# Designing a minibinder against Pirellulales CheW

The target is the chemotaxis protein CheW from Pirellulales, a member of the family of adaptors that couple bacterial chemoreceptors to the kinase CheA. The site is a patch of largely nonpolar strand residues, bordered by short helical stretches, a proline-rich loop and several loops carrying acidic side chains.

Target sequence: MSTVTDSVAFVASSEVQLATFYVGEMLLGLEIDKVQEINRCLDVTTVPHAPNWVRGVINLRGDVVTVVDIRTVLGLDRATVTKDSRNLIVNVSGELVGLCVDRIADIITVKYEDVIPPPPNISAMDERFFSGVFTGETDIVAILNLEAALESGK

Starting binder, 69 residues: GIDYKELYNELKEYAKEKGVPLEDKMMKMIVNILMSVVYYKVEKKNGKNGSEEEKKIFRKLLKKFFKKQ

Every structure and every effect on binding described here comes from computation, with no experiment behind it.

In the starting model, the binder's helix 2 lays Met26, Met29, Ile33, Ser36, Val37 and Tyr40 across the site. The loop before it meets target Glu25, Leu76 and Asp77, while helix 3 covers target Ile140. Both chains have a Met26, so watch which one is meant. Each candidate is made from the current lead, the best design so far, and compared with it. The starting binder is the first lead.

## Helix 2 and the loop before it

My guess from the modelling is that Tyr40Leu weakens binding severely. Binder Tyr40, toward the end of helix 2, rests against target Ile116, and with leucine there the binder has no reliable placement on the target. The shorter side chain may lack the ring's reach and broad face. The change is dropped.

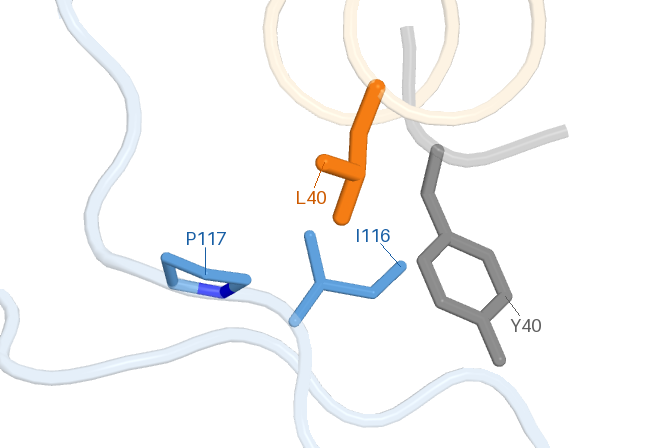
Tyr40Leu beside target Ile116 and Pro117, with the old side chain in gray, the new one in orange and target residues in blue. Dashes in these pictures mark polar contacts in a single prediction; the description keeps to bonds found in a majority of the models.

For binding to the target, Val37Leu is predicted to be very harmful. Binder Val37 sits a turn before Tyr40 and also touches target Ile116. The candidate gives no trustworthy complex and is discarded. Both side chains are nonpolar, so the likely problem is leucine's extra length or different branching.

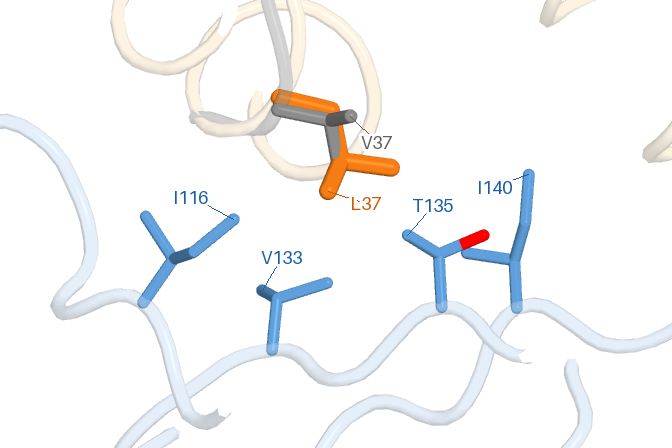
Val37Leu with target Ile116, Val133, Thr135 and Ile140.

Glu23Phe/Ile33Phe appears to impair predicted binding badly. In the current lead, loop residue Glu23 lies against target Leu76 and Asp77 and hydrogen-bonds to the Asp77 backbone, while binder Ile33 sits among target Phe130, Val133 and Ala142. The candidate does not dock convincingly and is rejected. A lost hydrogen bond or a crowded center could be responsible, and this pair alone cannot separate them.

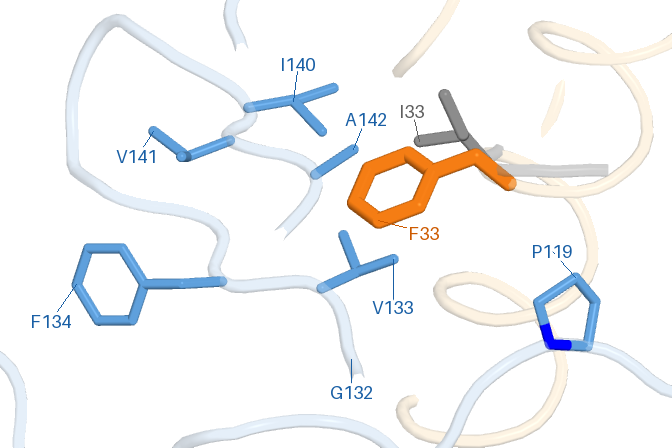
Ile33Phe, laid onto the earlier design's pose, near target Pro119, Val133, Ile140 and Ala142.

I expect from the calculation that Lys25Tyr/Gln69Arg weakens binding greatly. Binder Lys25, early in helix 2, hydrogen-bonds to the backbone of target Gly75, and the terminal Gln69 only grazes target Tyr22 and Thr138. Tyrosine may be unable to reproduce that bond, but there is no dependable structure to inspect and either change could be at fault. Neither is kept.

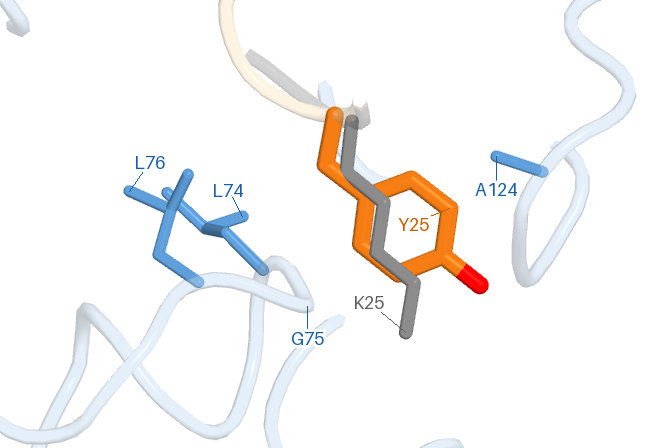
Lys25Tyr with target Leu74, Gly75, Leu76 and Ala124.

For predicted binding, Asn32Ser/Tyr39Leu is about neutral. Neither original helix 2 residue holds a steady contact. Afterwards binder Ser32 just brushes target Pro119 and Ile122, and binder Leu39 brushes target Pro120. Elsewhere, binder Lys68 picks up target Asp139 while binder Glu23 loses its packing against target Leu76. These marginal exchanges seem to add up to little, and the current lead stays.

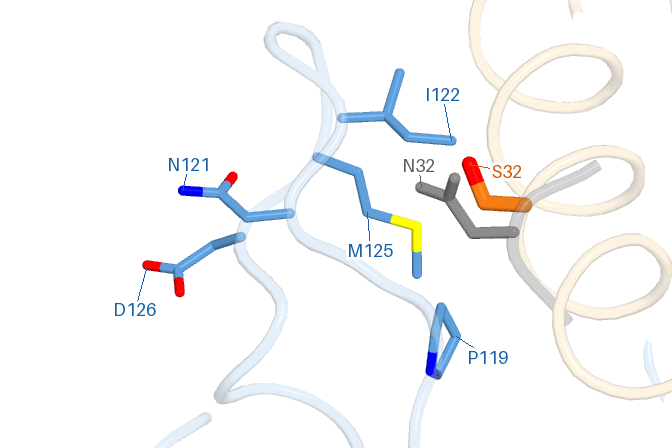
Asn32Ser near target Pro119, Asn121, Ile122 and Met125.

Glu23His/Leu61His appears, in the model, to impair binding severely. It replaces the binder glutamate that bonds to the backbone of target Asp77, along with the helix 3 leucine that covers target Ile140. No credible bound arrangement emerges, so the pair is dropped. A polar ring may be a poor partner for isoleucine, though the loop change could matter just as much.

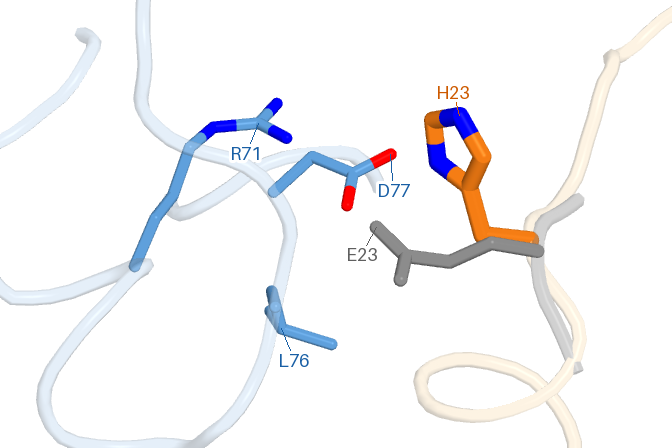
Glu23His with target Arg71, Leu76 and Asp77.

## The nonpolar center and its borders

My reading of the prediction is that Met26Trp weakens binding sharply. Binder Met26 fits between target Gly24, Met26 and Leu76, and the tryptophan candidate cannot be placed with any certainty. A rigid indole probably cannot follow a space that a slim, flexible chain fills. Methionine stays.

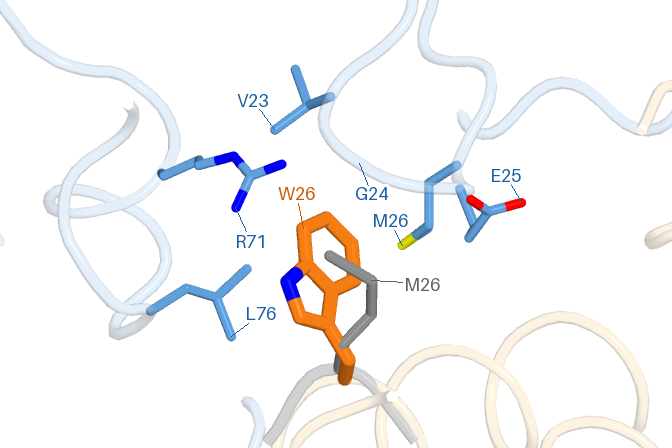
Binder Met26Trp among target Gly24, Glu25, Met26 and Leu76.

For binding to the target, Ile33Phe alone is computed to be very harmful. The packing against target Phe130, Val133 and Ala142 gives way to an uncertain complex, suggesting that there is too little room for a ring. This rejected change could by itself account for the earlier Glu23Phe/Ile33Phe result, which leaves the effect of Glu23Phe unknown.

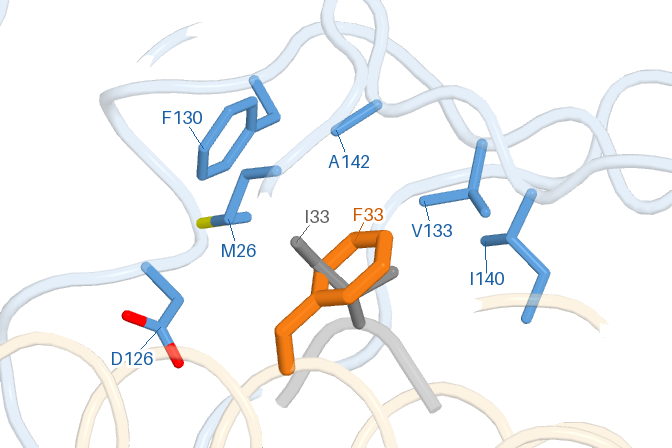
Ile33Phe with target Met26, Phe130, Val133 and Ala142.

Met26Val appears to impair modelled binding greatly. Again no reliable complex forms, and the change is discarded. Valine is short and branches near the backbone, so it may fail to span the gap between target Met26 and Leu76. With both a larger and a smaller residue faring badly, I infer that this position depends on methionine's length and flexibility.

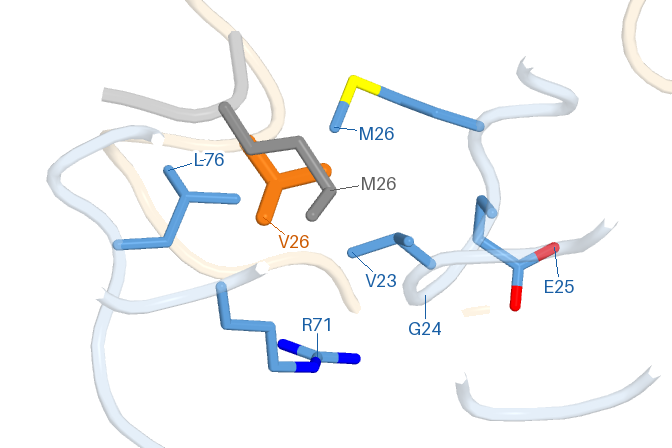
Binder Met26Val among target Gly24, Glu25, Met26 and Leu76.

My guess, going by the computation, is that Leu22Lys/Ser36Asn weakens binding a great deal. Binder Leu22 leans on target Glu25, and binder Ser36 sits against target Pro119. A lysine near a glutamate looks attractive on paper, yet the candidate finds no convincing position and is dropped. Lost nonpolar packing in the binder loop and an awkward amide beside the proline are both possible causes.

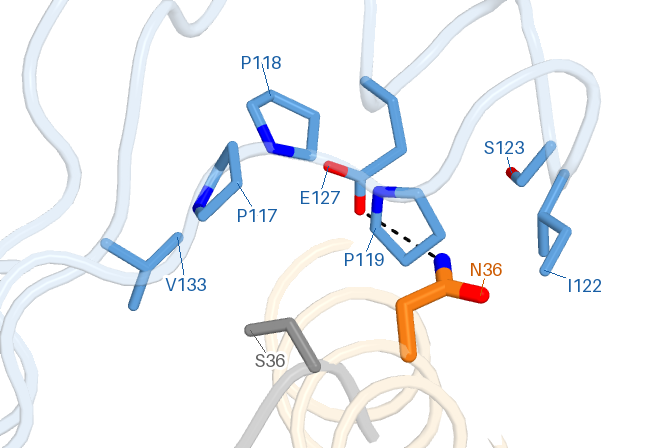
Ser36Asn near target Pro117, Pro118, Pro119 and Val133.

For binding, Leu61Phe is predicted to be harmful. On helix 3, the new ring keeps leucine's contact with target Ile140 and also reaches target Thr135. Binder Lys25 gains packing against target Leu76, and binder Met35 against target Ile122. These added contacts do not explain the decline, and they show that touching more of the target is no guarantee of improvement. The starting binder remains the current lead.

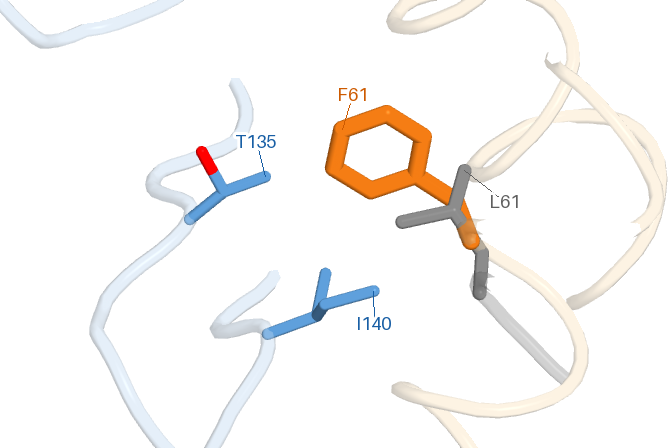
Leu61Phe with target Thr135 and Ile140.

## Beside the target's proline-rich loop

Asn32Trp appears to improve predicted binding. The helix 2 asparagine has no lasting partner on the target, whereas tryptophan lies against target Pro118, Met125, Glu127 and Phe130. Binder Lys64 also gains contact with target Glu137. Proline and phenylalanine are good partners for an indole, which probably covers surface that asparagine and the earlier serine are too small to fill. Unlike positions 26 and 33, this part of the binder seems to have room for bulk. This candidate becomes the current lead.

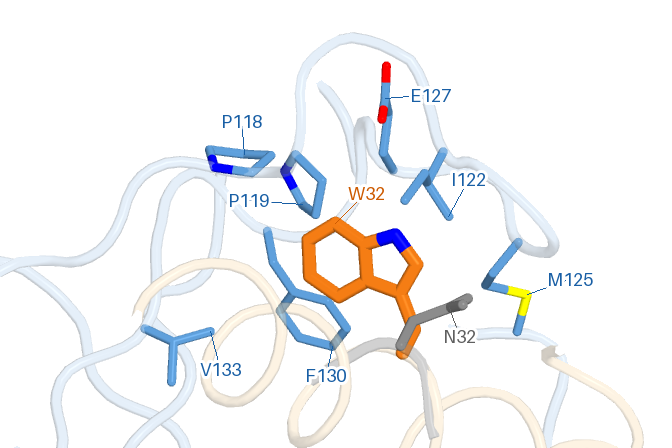
Asn32Trp with target Pro118, Ile122, Met125, Glu127 and Phe130.

## The end of helix 3

I expect from the model that Lys68Gln strengthens binding. Binder Lys68 simply rests on target Thr138. Glutamine instead packs against target Leu27 and Asp139 and hydrogen-bonds to the backbone of target Ile140, while its own backbone bonds to target Tyr22. Next door, binder Gln69 gains a bond to the backbone of target Glu25, although binder Ile30 loses its packing against target Met26. A neutral amide can both donate and accept hydrogen bonds, which plausibly helps fasten the binder's tail. The change joins Asn32Trp in the current lead.

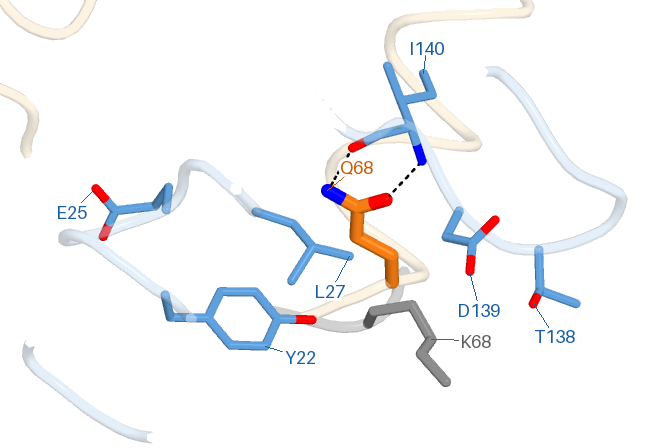
Lys68Gln with target Tyr22, Leu27, Thr138, Asp139 and Ile140.

For computed binding, Lys64Arg/Gln68Leu is very harmful. Binder Arg64 keeps the bond to the backbone of target Gly136 and adds bonds to target Thr135 and the Asp139 backbone, but gives up lysine's packing on target Thr138 and Ile140. Binder Leu68 holds no steady contact, and binder Ile30 returns to target Met26. Losing the glutamine's bonds is a plausible cause, though the arginine is not tested separately. The current lead keeps Lys64 and Gln68.

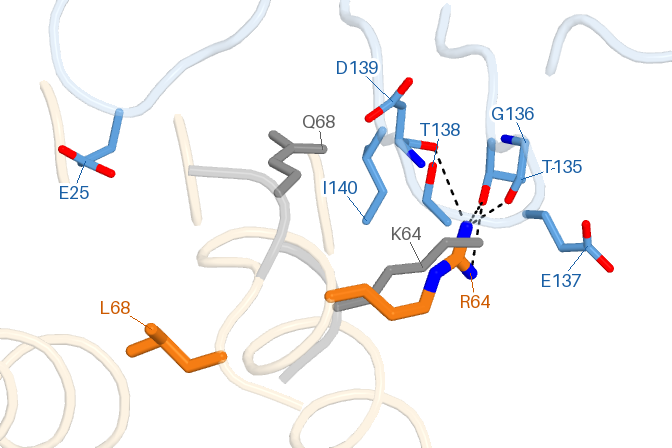
Lys64Arg/Gln68Leu with target Thr135, Gly136, Thr138, Asp139 and Ile140.

## Back along helix 2 and the preceding loop

Glu23Ala/Ile30Thr appears to impair predicted binding severely. Alanine removes a negative charge near target Asp77, but also loses the backbone hydrogen bond there and the packing against target Leu76 and Asp77. Binder Thr30 sits against target Met26, which isoleucine only skims.

The effects spread. Binder Lys25 forms a salt bridge with target Asp77, and binder Val37 and Lys64 gain target Val133 and Asp139, respectively. Meanwhile binder Val20 leaves target Glu25, and binder Met29 leaves target Met26 and Phe129. The glutamate may be an anchor worth its charge repulsion, or threonine may be too polar for its surroundings. Neither change is carried forward.

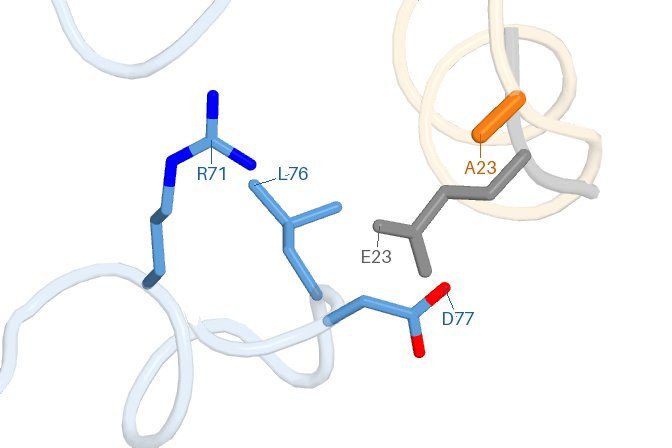
Glu23Ala with target Arg71, Leu76 and Asp77.

My guess from the prediction is that Met29Ile/Ser36Thr strengthens binding. Binder Met29 touches target Met26, Leu74, Leu76 and Phe129, while isoleucine settles on target Met26 and Phe130. Binder Thr36 keeps serine's contact with target Pro119 and adds target Ile116 and Val133. Binder Val37 also gains target Val133, though binder Leu34 and Tyr39 lose target Ile140 and Pro120, respectively. Threonine's extra methyl may fill a small gap, and isoleucine may pack with less loss of flexibility, but the credit belongs to the pair. Both enter the current lead.

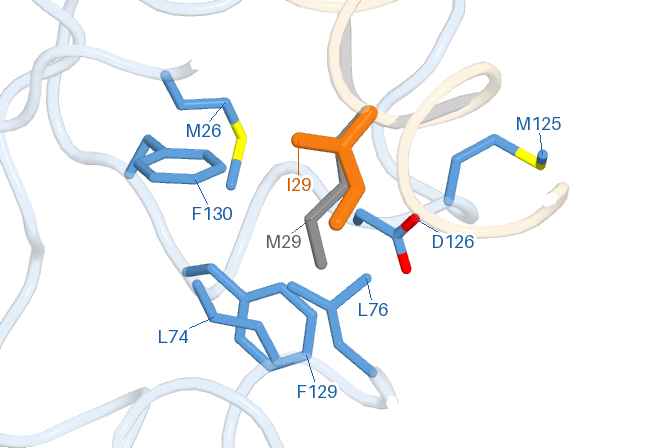
Met29Ile with target Met26, Leu74, Leu76, Phe129 and Phe130.

For binding to the target, Leu22Arg is predicted to be very harmful. This binder loop residue still lies against target Glu25 and now forms a salt bridge with it, and binder Phe66 reaches the same glutamate. Farther away, binder Trp32 loses target Ile122 and binder Val37 loses target Val133. An exposed charge pair may be too weak to repay looser packing along helix 2, although the contacts only partly explain so large a drop. Leucine stays.

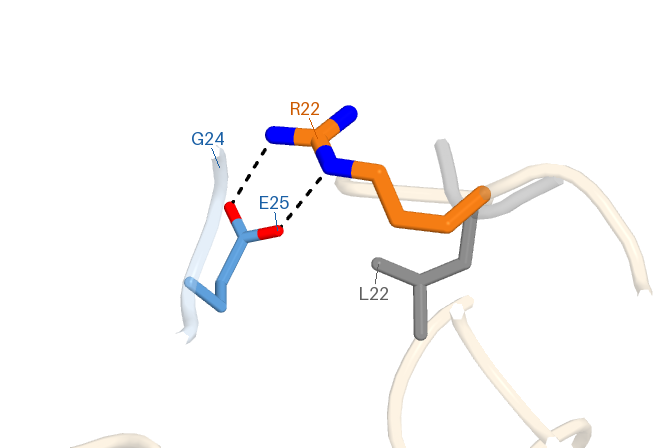
Leu22Arg with target Gly24 and Glu25.

## The whole interface

The best design overall carries Met29Ile/Asn32Trp/Ser36Thr/Lys68Gln. Its predicted binding is far better than that of the starting binder, and its interface is modelled with confidence.

Final sequence: GIDYKELYNELKEYAKEKGVPLEDKMMKIIVWILMTVVYYKVEKKNGKNGSEEEKKIFRKLLKKFFKQQ

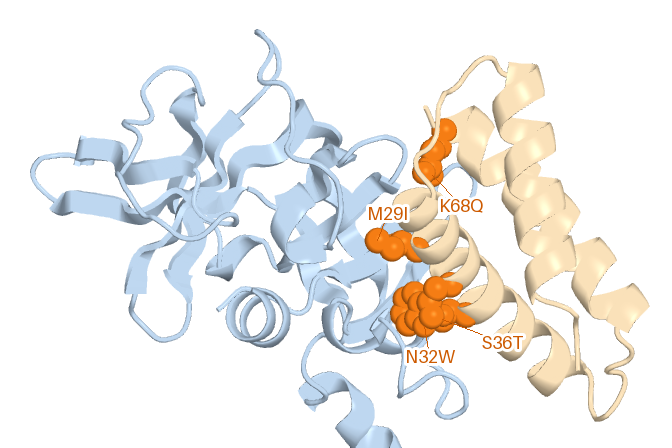
The whole final complex, with the target in pale blue, the binder in pale orange and the side chains that differ from the start as orange spheres.

The predictions favor a closely fitted nonpolar face on helix 2. On the binder, that means flexible Met26 against target Met26 and Leu76, Ile29 and Ile33 over the patch formed by target Met26, Phe130, Val133 and Ala142, and compact Thr36 and Val37 beside target Ile116 and Val133. Binder Ile29 and Thr36 are supported only as a pair. Aromatic rings suit the margins, with binder Trp32 between the target's proline-rich loop and Phe130, and binder Tyr40 on target Ile116.

Around that face, the models favor hydrogen bonds to the target's backbone: binder Glu23 to target Asp77, binder Lys64 to target Gly136, and binder Gln68 to target Ile140. Of these positions, only 68 is tested by a change on its own. Binder Leu61 and Phe65 supply nonpolar cover for target Ile140.

The predictions argue against extra bulk at binder positions 26, 33, 37 and 61, against shortening binder Met26 or Tyr40, and against trading binder Leu22 for a positive charge just because target Glu25 is close. They favor keeping a snug aliphatic center, adding a large ring where there is uncovered surface, and placing an amide within reach of the target's backbone.